The surface this nanobody covers on the ATP-dependent Clp protease proteolytic subunit is a patch of loops and neighbouring helices. The binder's CDR2 and framework lie mainly against the loops, while its CDR3 reaches the helices.

Target sequence: MHRKRREHADAASQYHFEGETMKWTSMISPLIKEVELRKNPVIIRVNKFDEKSAKEFQDQVSLAHNTGQKIIPVVIDSYGGQVYSLMSMISAISHAELPVATIIEGKAMSCGAILFSFGEQGLRFMDPDATVMIHDVSSMEYGKVEEIKASADETERLNQKVYTMMARNCGKKDDYFLKLVHKKGHADWFLDASVAKRHGLANQLRVPKFNISVDVSIDFE

Starting binder sequence: QWQLVESGGGLVQAGGSLRLSCTASGFTISKYSMGWYRQTAGNEREWVAWIYYETVTAYADSVKGRFTISRDNAKNTVYLQMNSLKPEDTAVYYCAARYKDPRLLSYITYWGQGTPVTVSS

Computed backbone of the complex, before any changes:
Amino acid sequence: MHRKRREHADAASQYHFEGETMKWTSMISPLIKEVELRKNPVIIRVNKFDEKSAKEFQDQVSLAHNTGQKIIPVVIDSYGGQVYSLMSMISAISHAELPVATIIEGKAMSCGAILFSFGEQGLRFMDPDATVMIHDVSSMEYGKVEEIKASADETERLNQKVYTMMARNCGKKDDYFLKLVHKKGHADWFLDASVAKRHGLANQLRVPKFNISVDVSIDFE
Amino acid sequence: QWQLVESGGGLVQAGGSLRLSCTASGFTISKYSMGWYRQTAGNEREWVAWIYYETVTAYADSVKGRFTISRDNAKNTVYLQMNSLKPEDTAVYYCAARYKDPRLLSYITYWGQGTPVTVSS
């Protein structure tokens, strides 16, 4: 049976990083690997929504639970993409134990706007110069009449689903965003930071600095 | 049944302090995102402060540095310490709990009844 001992490299005081890691004094080779993993907090960056990015997103959510970090930052700068890939990312967030913070740096359009709404209340950050865009889920289909009808039915189902999720995530009635998109004539609705905050989508109009503290415990038996 | 019960509201002079409490029953707060909203007449509720774990917190800009949210998991209670109160802080304060529903893939919010706070000039 192995036991852990605490070992703190450098002072016990807190301090802030901008991309630097704290150095450690290490005594044990297997625990050096564990300390090295915990030096590298996971910050997820989402630029597109496709099969590859959805897989990477899920892998990074899993990895974030192993670094000792207390929050999962998700930085969004995206025009959107495939709704099913968005659904995969949402599933990963929904099963995450750590709180997720979402940050817009540049743009969060279409799927990006929906993903942004999955940040915890108070942890949806938007660069003051960034843009959110909301529009109906879209598709282009060719084929027989029945194939076009089936695709249209699925597109409508997905549209209802994602905007209901966004509304719930923002503490609004289920149809809040659906009604607003309808009022815009189902055109692209571009929101600057102040408008996004007014509708409860953005919580804070700044890009946060993330401060990471890592404690290492080493037990000997 | 799940319940959130707020207490500690009242009348206070500007510059004064109040401590709001929100006690949960029917569920364990340690597994939930907990926080406070406030609402003035004719307006929608606005978020005030949230706590996710013992040390992860977020505050609205209008209250940063003046309000502190905390939790006592043994008492199943969330607190909002409100210092340096201003007349603009006058509102009904609501406790809320947010739950990730894996079947709906979204957050569901449970609300308390609200506790009124009045800050006089």

Residues are numbered sequentially along each chain, not by an antibody scheme. All structures and all shifts in binding described here are computed predictions, unconfirmed by measurement. Each mutant is made from, and compared with, the baseline: the best binder so far, initially the starting design.

Q: In CDR3, P102 grazes target H95. Y107 rests against target E120 and N169, hydrogen-bonding to E120 and, through its backbone, to N169. What does P102→R + Y107→H do?

A: Predicted affinity is lower, so the baseline stays. R102 lies against target H95, and H107 hydrogen-bonds to both of the tyrosine's partners but loses its packing. The smaller ring may be the cause, though this mutant cannot separate the edits.

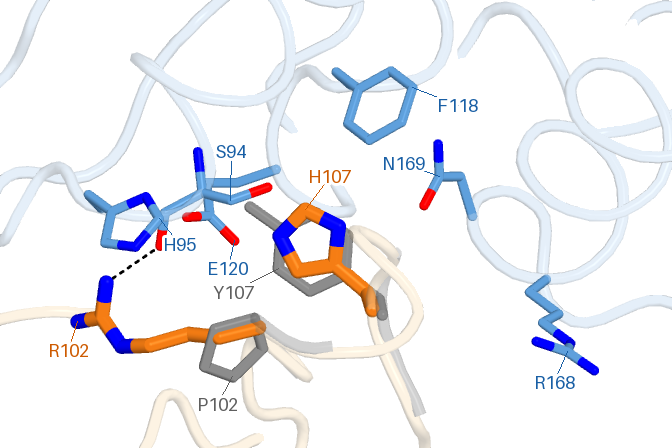
P102→R + Y107→H near target H95, E120 and N169, with old side chains gray, new ones orange and target residues blue. Throughout, dashed lines are the polar contacts of just the one model drawn; the text counts only contacts that most of the models share.

Q: A58 in CDR2 sits against G122 in a target loop. How does A58→L fare?

A: It is predicted to impair binding severely and is dropped. The mutant cannot be placed reliably on the target. A likely explanation is that the loop passes too close to leave room for leucine.

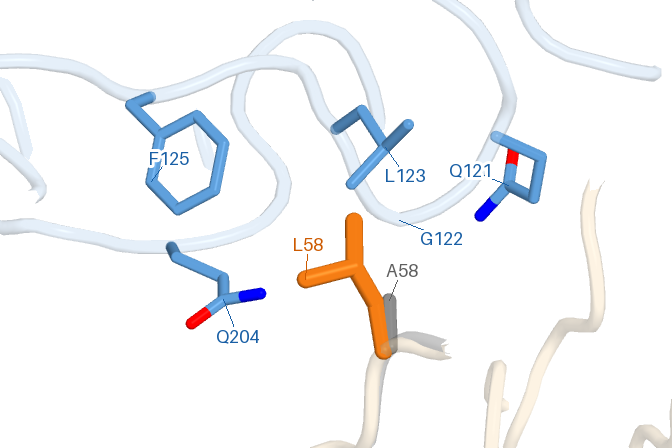
A58→L, laid onto the baseline's pose, near target Q121, G122, L123 and Q204.

Q: S33 in CDR1 just brushes target E120. What follows from S33→N?

A: The mutant has lower predicted affinity and is set aside. N33 gains a hydrogen bond to target E120, but binder S106 loses its packing against target M165, and binder Y107 its backbone bond to target N169. The larger side chain may unsettle CDR3.

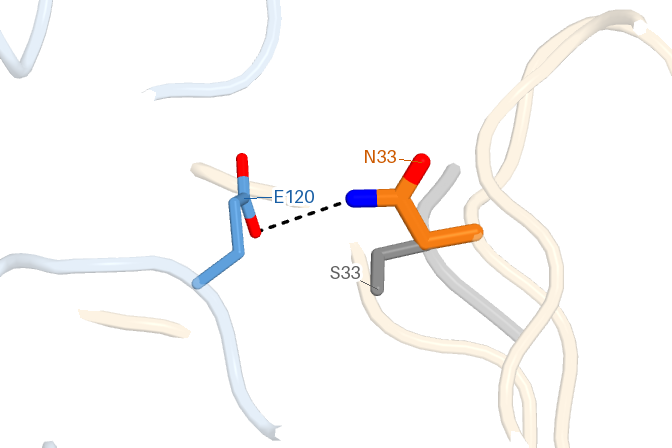
S33→N beside target E120.

Q: In CDR2, Y52 lies against target P99, E120 and L123 and hydrogen-bonds to the backbone of target Q121, while A58 meets target G122. What happens with Y52→W + A58→W?

A: Predicted affinity is far lower, and neither edit is kept. No dependable binding arrangement emerges. Crowding at position 58 would agree with the leucine result, although W52 could also contribute.

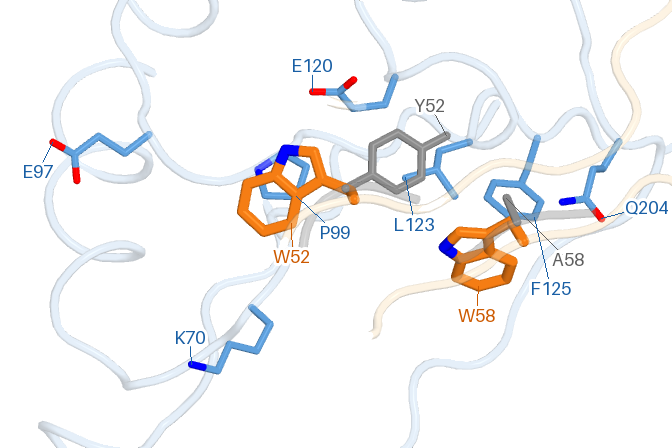
Y52→W + A58→W with target P99, E120, L123 and Q204.

Q: T55 in CDR2 has no lasting contact with the target, and A58 touches target G122. What is the effect of T55→D + A58→S?

A: The pair is predicted to improve binding and becomes the baseline. D55 also lacks a stable partner, S58 only skims target Q121, G122, L123 and Q204, and binder K64 loses its hydrogen bond to target Q204. These contacts do not explain the gain.

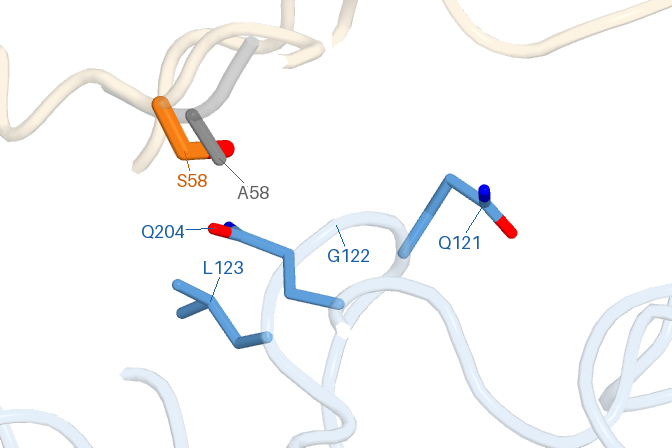
A58→S beside target Q121, G122, L123 and Q204.

Q: Y52 bonds to the backbone of target Q121 and nestles against target P99, E120 and L123. L104 in CDR3 lightly touches M165 and R168 on a target helix. How does Y52→F + L104→Y compare?

A: Predicted affinity is lower, and the baseline stands. F52 keeps the packing but, lacking a hydroxyl, loses the bond. Y104 leans on target R168, while binder L105 and S106 lose their packing against target M165 and R168, respectively. Either loss could matter, and new hydrogen bonds from binder S58 to target G122 and Q204 apparently do not compensate.

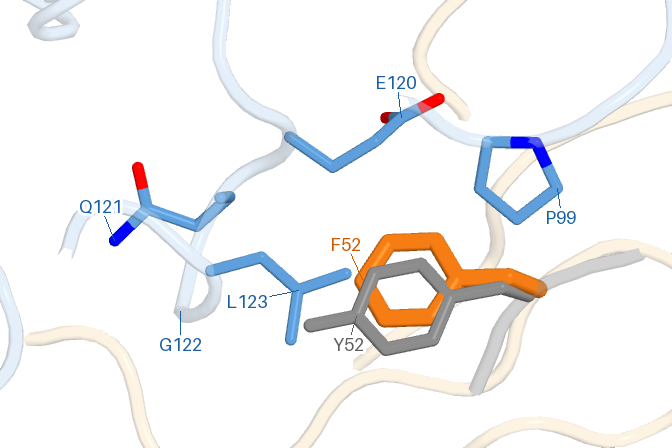
Y52→F among target P99, E120, Q121 and L123.

Q: S58 skims target Q121, G122, L123 and Q204. What does the reversal S58→A do?

A: Predicted affinity is about the same, so S58 stays. Alanine makes light contact with target G122 and L123, and either small residue seems to fit. This hints that D55 accounts for the earlier gain, despite having no steady partner.

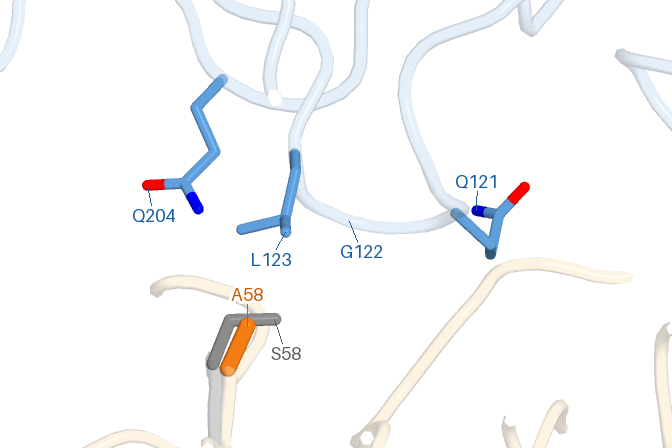
S58→A beside target Q121, G122, L123 and Q204.

Q: I108 in CDR3 makes glancing contact with target R168. What comes of I108→K?

A: Predicted binding is essentially unchanged, and the edit is not adopted. K108 finds no stable partner, and binder L105 and S106 lose their packing against target M165 and R168. Those contacts appear dispensable.

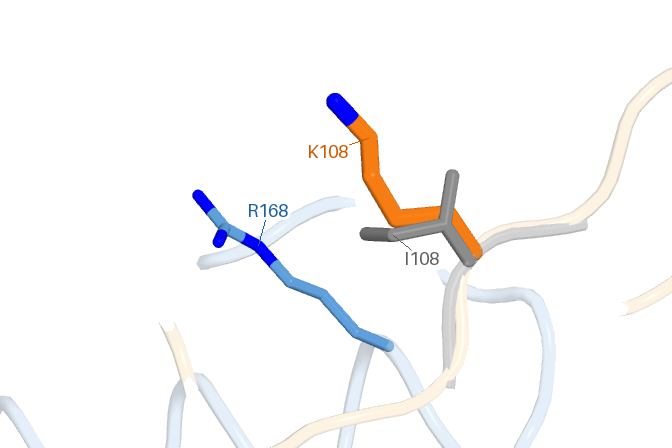
I108→K near target R168.

Q: In the current baseline, S33 hydrogen-bonds to target E120, and Y53 in CDR2 rests on target L98. How does S33→D + Y53→G fare?

A: It is predicted to impair binding and is discarded. D33 puts a negative charge beside the acidic target E120, and G53 gives up the ring's contact. Either could be responsible, even though binder D55 gains a salt bridge to target K70 and binder S58 bonds to target G122 and Q204.

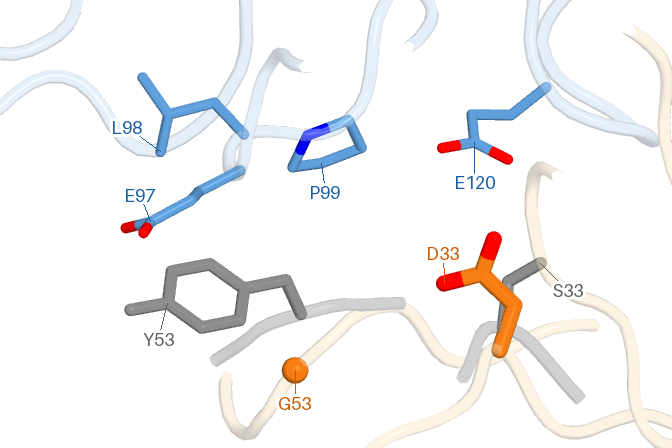
S33→D + Y53→G with target E97, L98, P99 and E120.

Q: Y107 both presses against and hydrogen-bonds to target E120 and N169. What does Y107→H do alone?

A: Predicted affinity is far lower, so tyrosine remains. H107 bonds to target N169 but loses the bond to E120 and the packing against both. Since the earlier histidine mutant keeps an E120 bond and still falls behind, lost packing is the likelier cause.

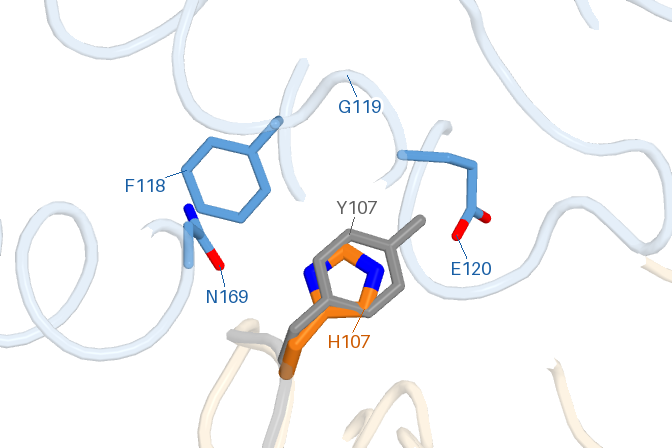
Y107→H beside target F118, G119, E120 and N169.

Q: W50 in CDR2 lies against Q121 in a target loop. What is the result of W50→Q?

A: Predicted affinity is higher, making this the new baseline. Q50 still meets target Q121. Binder S58 gains hydrogen bonds to target Q204 and the G122 backbone, and binder D101 forms a salt bridge with target R168, although binder Y37 loses its bond to Q121 and some CDR3 packing goes. A slimmer side chain may let the loop settle more comfortably.

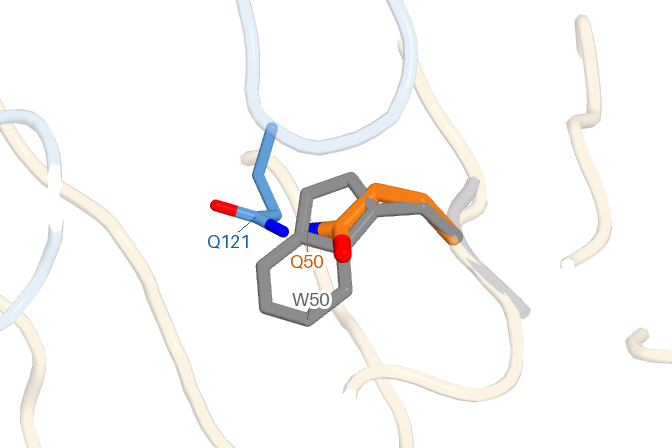
W50→Q beside target Q121.

Q: I108 now has no persistent target contact. What does I108→V do?

A: Predicted affinity hardly moves, and the baseline is retained. Valine makes no steady contact either, which probably explains why trimming this side chain matters little.

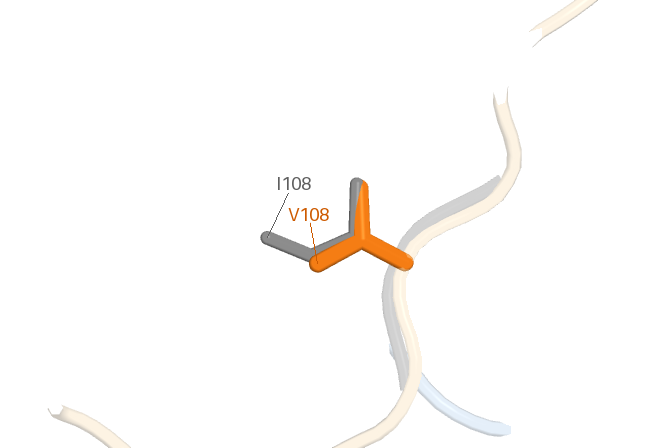
I108→V, with no target residue close enough to be drawn.

Q: Y107 still rests on target E120 and N169 and hydrogen-bonds to each. How does Y107→W compare?

A: The two have similar predicted affinity, so tyrosine stays. W107 loses the bond to target E120 but keeps the packing and the backbone bond to N169. Together with the histidine results, this suggests that a large aromatic face matters more than the hydroxyl.

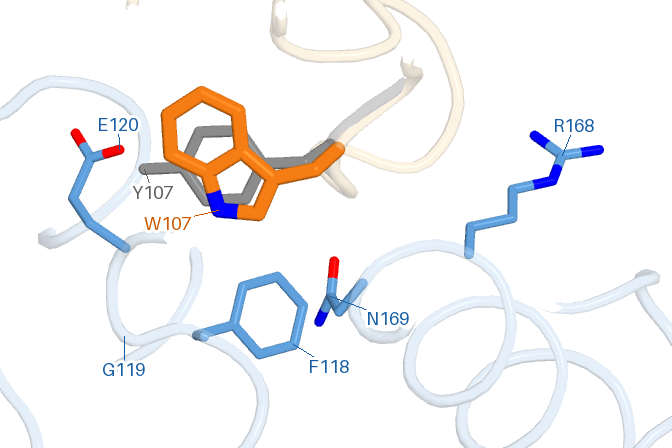
Y107→W near target F118, E120, R168 and N169.

Q: R98 in CDR3 touches target Q121, bonds to the backbone of target N169 and sits near another positive charge, target R124. What follows from R98→Q?

A: No clear change in binding is predicted, and R98 is kept. Q98 removes the charge pairing and bonds instead to the backbone of target Q121, while binder Y107 trades its bond to target E120 for contacts with target F118. Gains and losses may cancel.

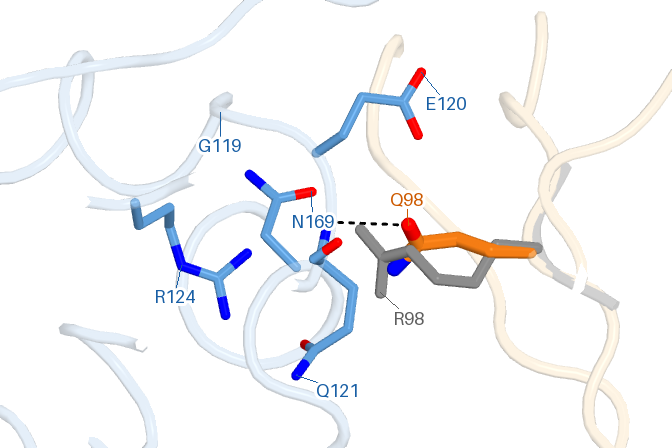
R98→Q among target E120, Q121, R124 and N169.

Q: L105 in CDR3 lies against I90 and S94 on a target helix. What happens with L105→Y?

A: Predicted affinity stays about level, leaving the baseline in place. Y105 contacts target I90 and M165, and binder L104 loses its packing against target K161. This largely hydrophobic spot seems to accept either side chain.

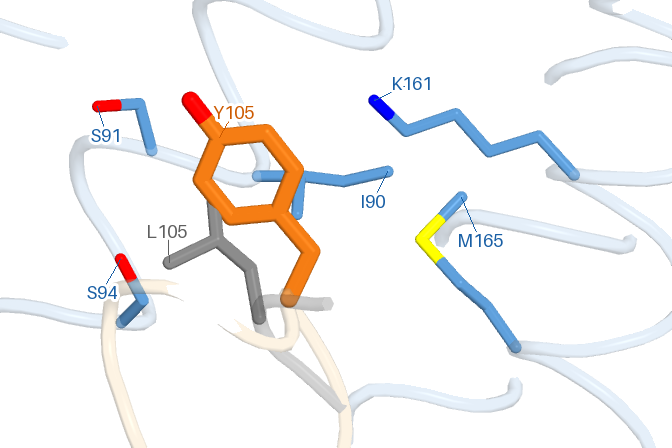
L105→Y near target I90, S94, K161 and M165.

Q: K100 in CDR3 hydrogen-bonds to the target backbone at I93, S94 and A96 and leans on S94. What is the effect of K100→N?

A: Binding is predicted to be much the same, and lysine remains. The shorter N100 still touches target S94 but loses those bonds. Elsewhere, binder D101 and L104 lose contacts, while binder L105, S106 and Y107 gain packing against target M165, R168 and F118, respectively, which may compensate.

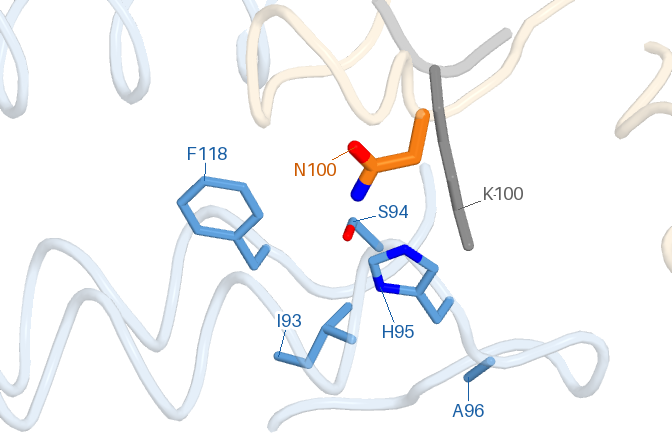
K100→N beside target I93, S94, A96 and F118.

Q: Q50 sits against target Q121. What does Q50→S do?

A: The edit is predicted to improve binding and joins the baseline. S50 only grazes target Q121, so no added contact explains the gain. The trend from tryptophan through glutamine to serine suggests that Q121 is better accommodated when given room.

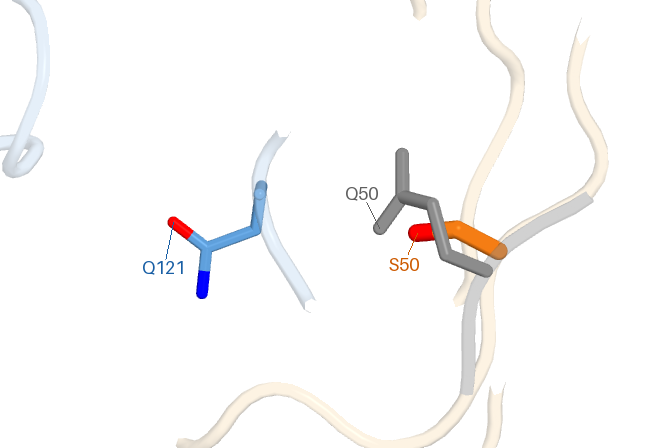
Q50→S beside target Q121.

The best design overall carries W50→S + T55→D + A58→S, and its predicted affinity is far higher than that of the start.

Final binder sequence: QWQLVESGGGLVQAGGSLRLSCTASGFTISKYSMGWYRQTAGNEREWVASIYYEDVTSYADSVKGRFTISRDNAKNTVYLQMNSLKPEDTAVYYCAARYKDPRLLSYITYWGQGTPVTVSS

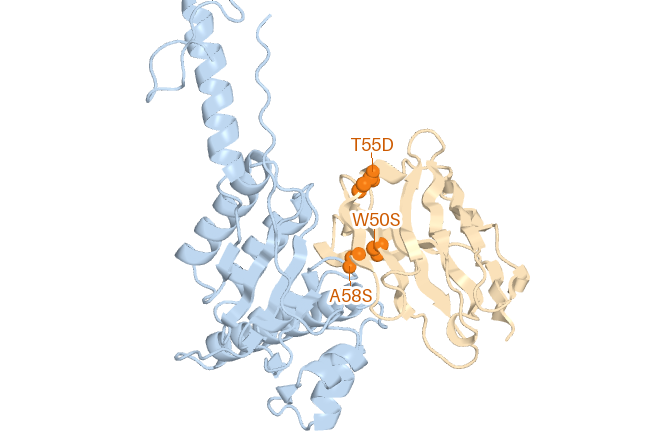
The whole final complex, with the target pale blue, the binder pale orange and side chains that differ from the start as orange spheres.

In this confidently modelled interface, the target loop from E120 to L123 is held by binder S33, Y37, W47, Y52, S58, R98 and Y107. Binder K100 and L104 to S106 engage the target helices, and binder E44 forms a salt bridge with target K172.

The predictions favor small side chains facing that loop, serine at binder position 50 and serine or alanine at 58, along with a large aromatic, tyrosine or tryptophan, at 107. They support keeping serine at 33 and, less directly, aspartate at 55. The tyrosines at 52 and 53 look worth retaining, though that evidence comes only from paired edits. Positions 98, 100, 105 and 108 tolerate the substitutions tried without benefiting from them. The predictions argue against bulk at 50 or 58, histidine at 107, and asparagine or possibly a negative charge at 33, next to target E120.